Q: What surface does this minibinder cover? Its target is an HTH domain protein from Bacillota.

Target: MRAFRRENLNLLLELLETNNFITRKELSEELQVSTNTIQIYINILKDNGYELKCKKGPGGGVYLIN

Starting binder: SRDERKRERILRLAEREFDRTGSLKEAARRVLRLARSPKERYYAYLYRYAIRSPGGENPLPFLTPEDRAFVAELRRLVARQARAAAAA

Folding the sequences together gives this model.
């Protein structure tokens, strides 16, 4: 795993751990990557056993199920 | 190394901003604003992580050994800061 991707995955998880609900746009702005890249990261986290709740549509977002 | 200097700057900012505010939450917010590079921003997020996970709760899964060492350092700082806040 490349260093940039690993750090961004840690950052994504930190944002999810400390926000009840956050949009893909907000994640994109915070991590300075495209929303497509945010979806790739979400899929990687799901593949690593994280349960993420996603809401579809405009204003859609993500949060981590603990 | 460059990464060591960046980690050192984040530690100094964390100490300074806590001394100025008396609040871990506000110190973490200010350190994030004061980061000057993507790497410093990452380290500032590790300070926030150390605050919310002082005992390793809900751990970040992709930390390198160097990251873990820095988090241990941050946790020691956070413990001192938390004691100082409680004594105030």
């Amino acid at each position: 795993m490349r260093a940039f991707r690993r750090e961004n995955l840690n950052l994504l998880l930190e944002l999810l751990e400390t926000n009840n609900f956050i949009t893909r746009k907000e994640l994109s702005e915070e991590l300075q990557v495209s929303t497509n890249t945010i979806q790739i990261y979400i899929n990687i986290l799901k593949d690593n056993g994280y349960e993420l709740k996603c809401k579809k549509g405009p204003g859609g977002g993500v949060y981590l199920i603990n | 190394s460059r990464d060591e200097r960046k980690r050192e700057r984040i530690l100094r900012l964390a100490e300074r901003e806590f001394d100025r505010t008396g609040s871990l939450k506000e110190a973490a917010r200010r350190v994030l604003r004061l980061a000057r590079s993507p790497k410093e921003r990452y380290y500032a997020y590790l300070y926030r992580y150390a605050i919310r996970s002082p005992g390793g709760e809900n751990p970040l899964p992709f930390l390198t050994p160097e990251d873990r060492a820095f988090v241990a350092e941050l946790r020691r700082l956070v413990a001192r800061q938390a004691r100082a806040a409680a004594a105030a």

A: It covers a mostly helical face, where target leucines, including L11 and L13, lie among polar N10, basic R6 and acidic E7, E14, E17 and E30. The binder meets them with helix 3 and the following loop. All structures and outcomes here come from computation, not from an assay.

Q: The starting binder is our baseline. How would you tag Y42N: better, worse or tie?

A: Worse, by a large predicted margin. Binder Y42, on helix 3, rests against target E7 and L11 and hydrogen-bonds to N10. With asparagine, no reliable bound arrangement emerges. The short amide probably cannot replace the ring's reach and surface.

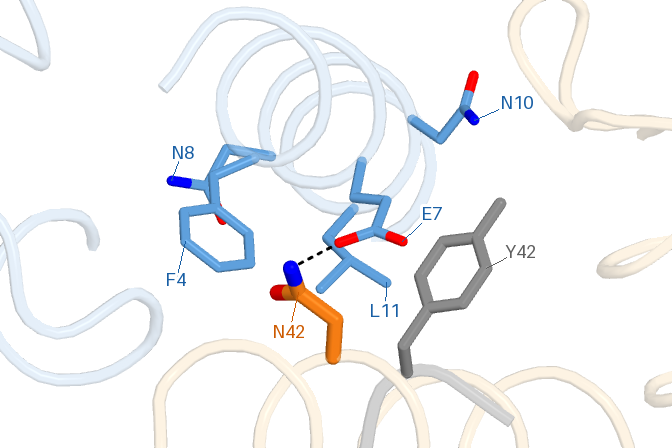
Y42N near target E7, N10 and L11, with the old side chain gray, the new one orange and target residues blue. Only one of the repeated predictions is pictured each time, with dashes for its possible hydrogen bonds; the discussion ignores those that don't recur across predictions.

Q: If the L60I design were built, would it beat the baseline?

A: Probably not; it is predicted to fall far short. In the binder's loop, L60 nestles against target N10, L13 and E14. Isoleucine leaves the binder's placement uncertain. It is equally large but branches nearer the backbone, so shape seems to matter here.

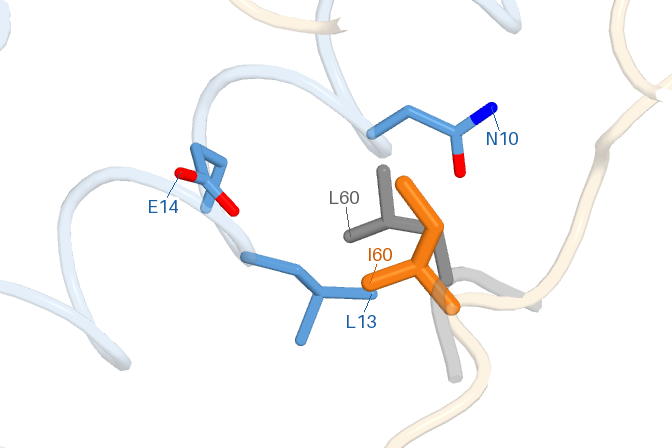
L60I beside target N10, L13 and E14.

Q: True or false: R48V would outperform the baseline.

A: True, it is predicted to bind better, and it becomes the baseline. Binder R48, on helix 3, forms a salt bridge with target E14 and a hydrogen bond to T18. Valine simply leans on E14. Meanwhile, binder Y49 gains contact with target E14, and binder R52 bridges to target E17 and touches T18. The smaller residue may give its neighbours room.

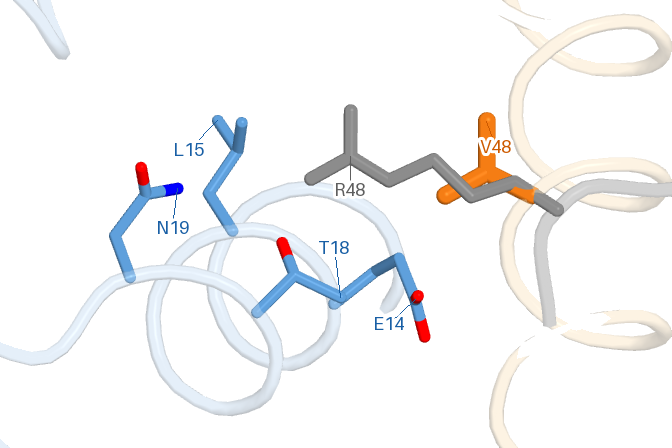
R48V beside target E14, L15 and T18.

Q: Is Y49R better, worse or a tie?

A: Worse, in the prediction. Like tyrosine, this helix 3 arginine touches target E14, and it adds salt bridges to E14 and E17. But binder V48 and R52 lose their packing against target E14, and binder Y42 loses target L11. The new charge pairs apparently do not repay that loss of fit.

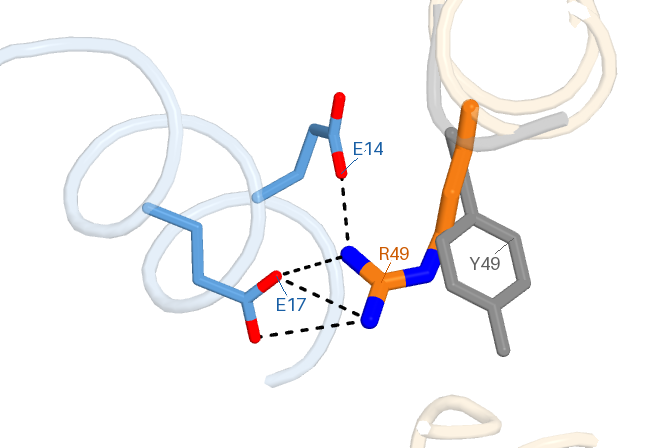
Y49R beside target E14 and E17.

Q: Would a design with N58R beat the baseline?

A: Probably not; its predicted binding is much poorer. N58, in the binder's loop, only grazes target E17. Arginine might seem suited to that acid, but the design has no dependable docked structure, so contacts cannot explain the drop.

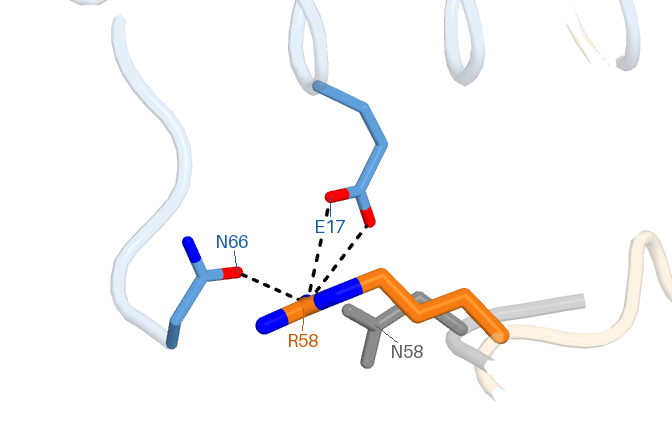
N58R near target E17 and N66.

Q: True or false: D67E would improve on the baseline.

A: True, as modelled, and it joins R48V in the baseline. On binder helix 4, D67 hardly reaches target N10. Glutamate, one carbon longer, forms a salt bridge with target R6. That plausibly outweighs sitting near the like charge of target E7 and losing two contacts: binder F62 with target L13, and binder T64 with target R6.

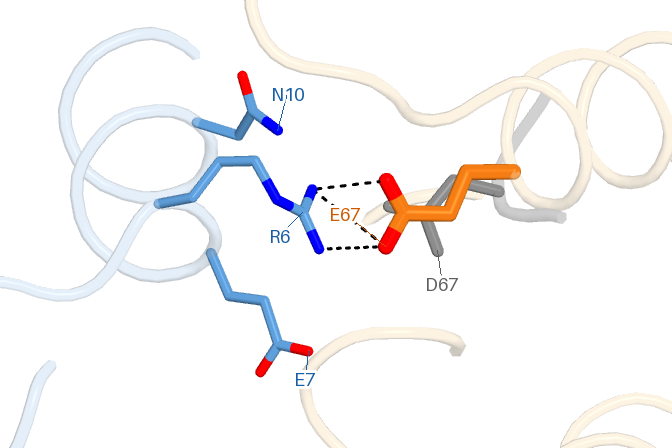
D67E near target R6, E7 and N10.

Q: Which tag fits the reversal V48R: better, worse or tie?

A: A predicted tie, so valine stays. Arginine trades valine's packing on target E14 for a salt bridge there and a hydrogen bond to T18. Binder Y49 loses target E14, and binder R52 loses its bridge to target E17. With E67 in the binder, these arrangements seem to balance, so valine's earlier advantage appears to depend on context.

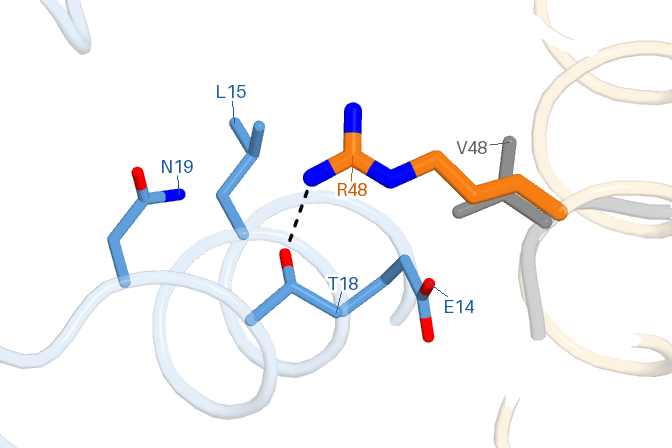
V48R beside target E14, L15 and T18.

Q: Supposing E67L were made, would it bind better than the baseline?

A: Probably not; it is expected to do far worse. Leucine cannot keep binder E67's salt bridge with target R6, and the complex is no longer convincingly modelled. Any relief from repulsion by target E7 seems insufficient to make a hydrocarbon suit this charged spot.

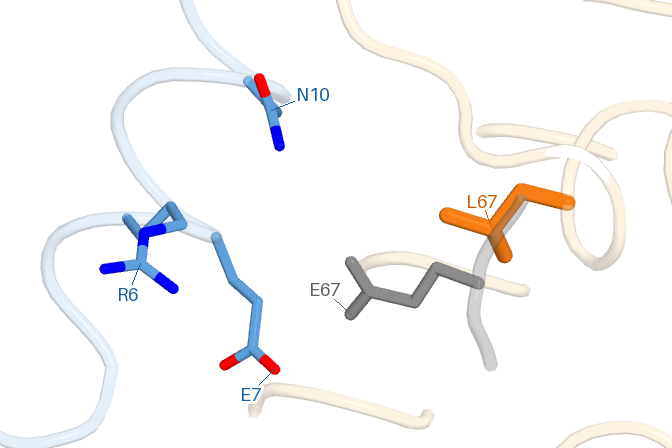
E67L near target R6, E7 and N10.

Q: True or false: N58R, made on the present baseline, would outperform it.

A: True, the prediction improves, and N58R is carried forward. Binder N58 now lies against target E17. Arginine keeps that contact, adds a salt bridge to it and reaches target N66. Only D67E separates this design from the earlier N58R one, so the bridge to target R6 may steady an arrangement that arginine can use.

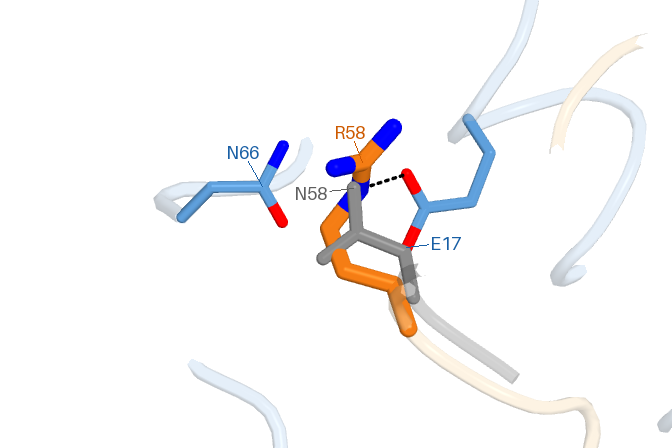
N58R beside target E17 and N66.

Q: Better, worse or tie for R52H?

A: Much worse, as computed. R52, on binder helix 3, lies against target E14 and E17 and forms salt bridges with both. Histidine, shorter and mostly neutral, hydrogen-bonds to E14 and touches T18. Binder R58 picks up a bridge to target E14, while binder L60 loses its contact there. Spanning both acids seems to take length and charge.

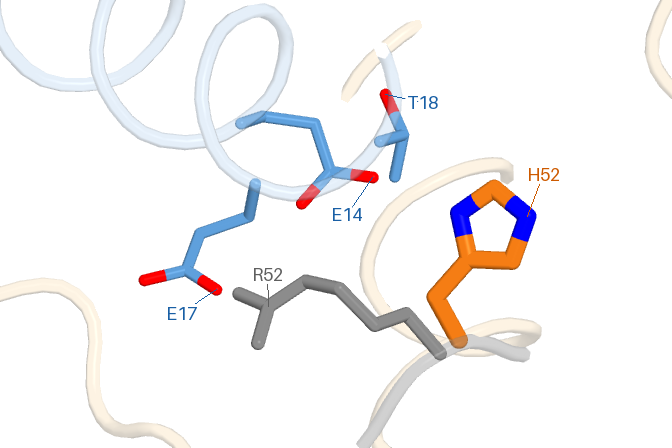
R52H beside target E14, E17 and T18.

Q: If Y42F were built, would it beat the baseline?

A: Probably not; the prediction puts it far behind. Phenylalanine still rests on target E7 and L11, but lacks the hydroxyl that bonds to N10. Binder F62 gains contact with target L13, and binder L63 with target N10, without rescuing it. This suggests that the hydrogen bond matters greatly even when the ring stays in place.

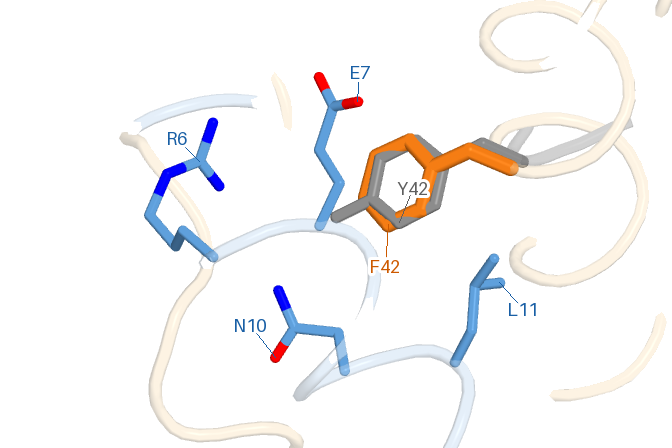
Y42F beside target E7, N10 and L11.

Q: True or false: Y42K would outperform the baseline.

A: False, it is predicted to underperform badly. Lysine could in principle pair with target E7, but no trustworthy complex appears. Like asparagine, it removes both the ring that covers target L11 and the hydroxyl that meets N10, which probably explains the loss.

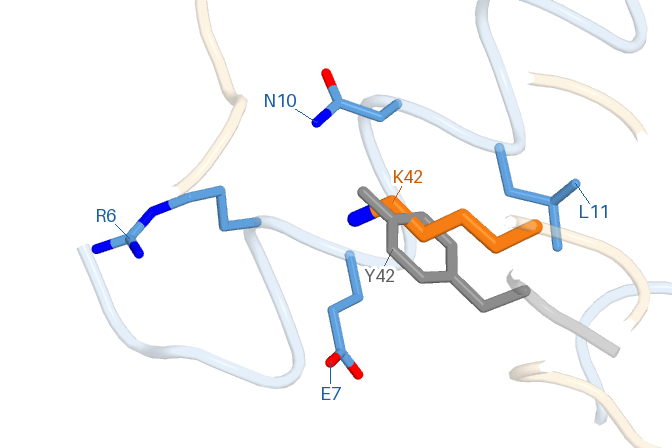
Y42K near target E7, N10 and L11.

Q: How would you tag L60R?

A: Far worse in predicted binding. Arginine keeps contact with target L13 and bridges to E14 and E17, but gives up leucine's packing against N10 and E14. Binder Y45, R52 and P61 also lose packing against target E30, E14 and L13, respectively. As with isoleucine, the likely cost is leucine's particular fit.

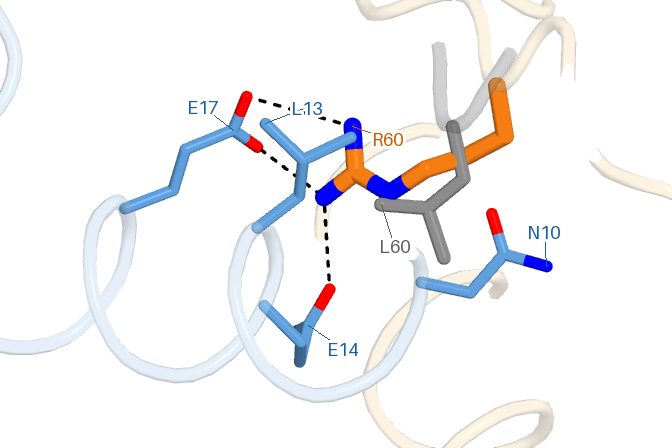
L60R among target N10, L13, E14 and E17.

Q: Would an R52N design beat the baseline?

A: Probably not; it is modelled as far weaker. Asparagine replaces arginine's two salt bridges with a hydrogen bond to target E14 and contact with T18. Again binder R58 bridges to target E14 while binder L60 loses it. The resemblance to histidine strengthens the case for a long, positive side chain here.

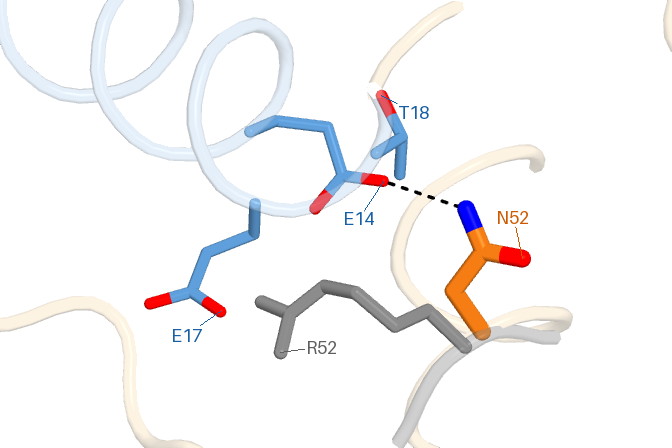
R52N beside target E14, E17 and T18.

Q: True or false: K25R would bind better than the baseline.

A: False, it is predicted to be much worse. At this position on binder helix 2, neither residue makes lasting contact with the target. Binder R52 and L60 both lose packing against target E14, but the contacts do not reveal why so mild a substitution has that effect.

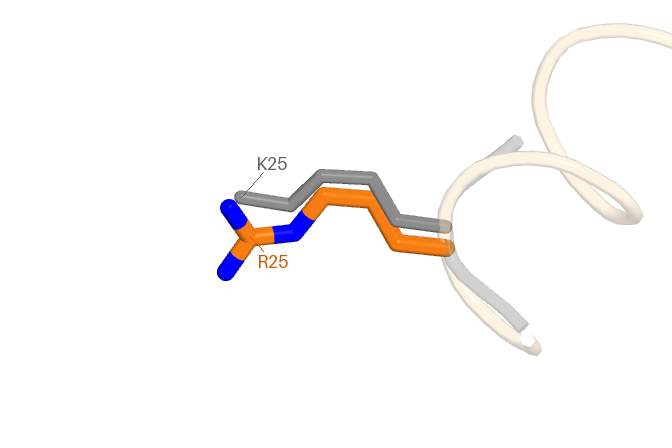
K25R on the binder, with no target residue close enough to draw.

Q: Is L63A better, worse or a tie?

A: Worse, with a steep predicted drop. Binder loop residue L63 only brushes target R6 and N10, yet alanine leaves the binding arrangement unresolved. Those light contacts hardly explain it; leucine may help support the loop's shape.

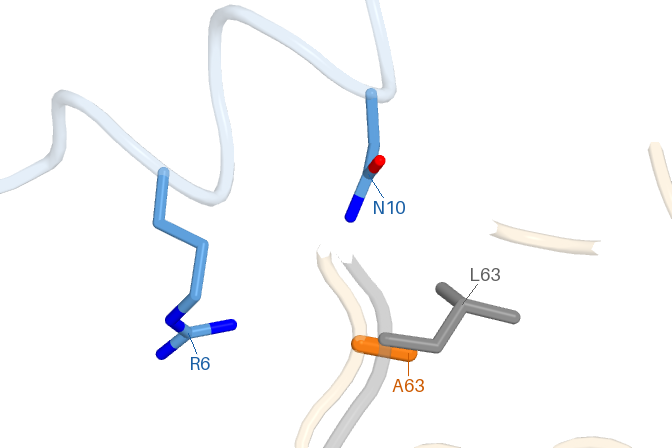
L63A near target R6 and N10.

Q: Which design comes out best overall?

A: The one carrying R48V, N58R and D67E. It is predicted to bind far better than the start, with a confidently modelled interface.

Final binder: SRDERKRERILRLAEREFDRTGSLKEAARRVLRLARSPKERYYAYLYVYAIRSPGGERPLPFLTPEERAFVAELRRLVARQARAAAAA

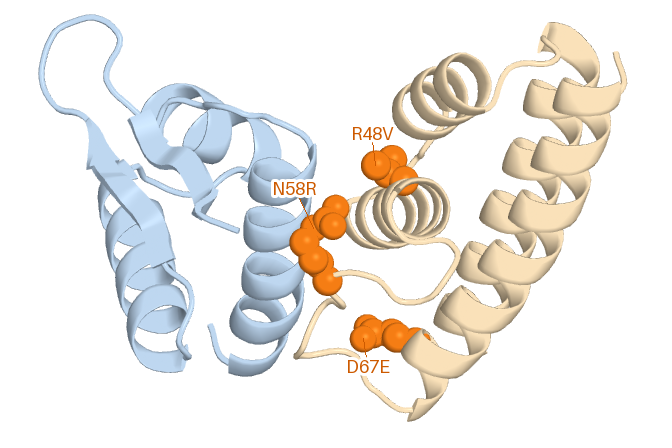
The whole final complex, with the target pale blue, the binder pale orange and the side chains changed by R48V, N58R and D67E as orange spheres.

Q: What does this target want from a binder?

A: The predictions favor a closely fitted centre: tyrosine at binder position 42, with its ring against target L11 and its hydroxyl at N10, and leucine at binder position 60, against target N10, L13 and E14. Binder Y45, P61 and F62 cover target leucines too, and binder K39 and R41 pair with target E7 and E30, though no substitution tests these five.

Around that centre, they favor well-placed charges: binder R52 spanning target E14 and E17, binder E67 reaching target R6 and, with that glutamate present, binder R58 meeting target E17. Binder position 48 accepts valine or arginine once E67 is there.

They disfavor shorter, neutral residues at binder position 52, leucine at 67, loss of the hydroxyl at 42, altered branching at 60, and salt bridges gained at the expense of packing at 49 or 60. They also favor keeping binder K25 and L63, although these make little or no direct contact with the target.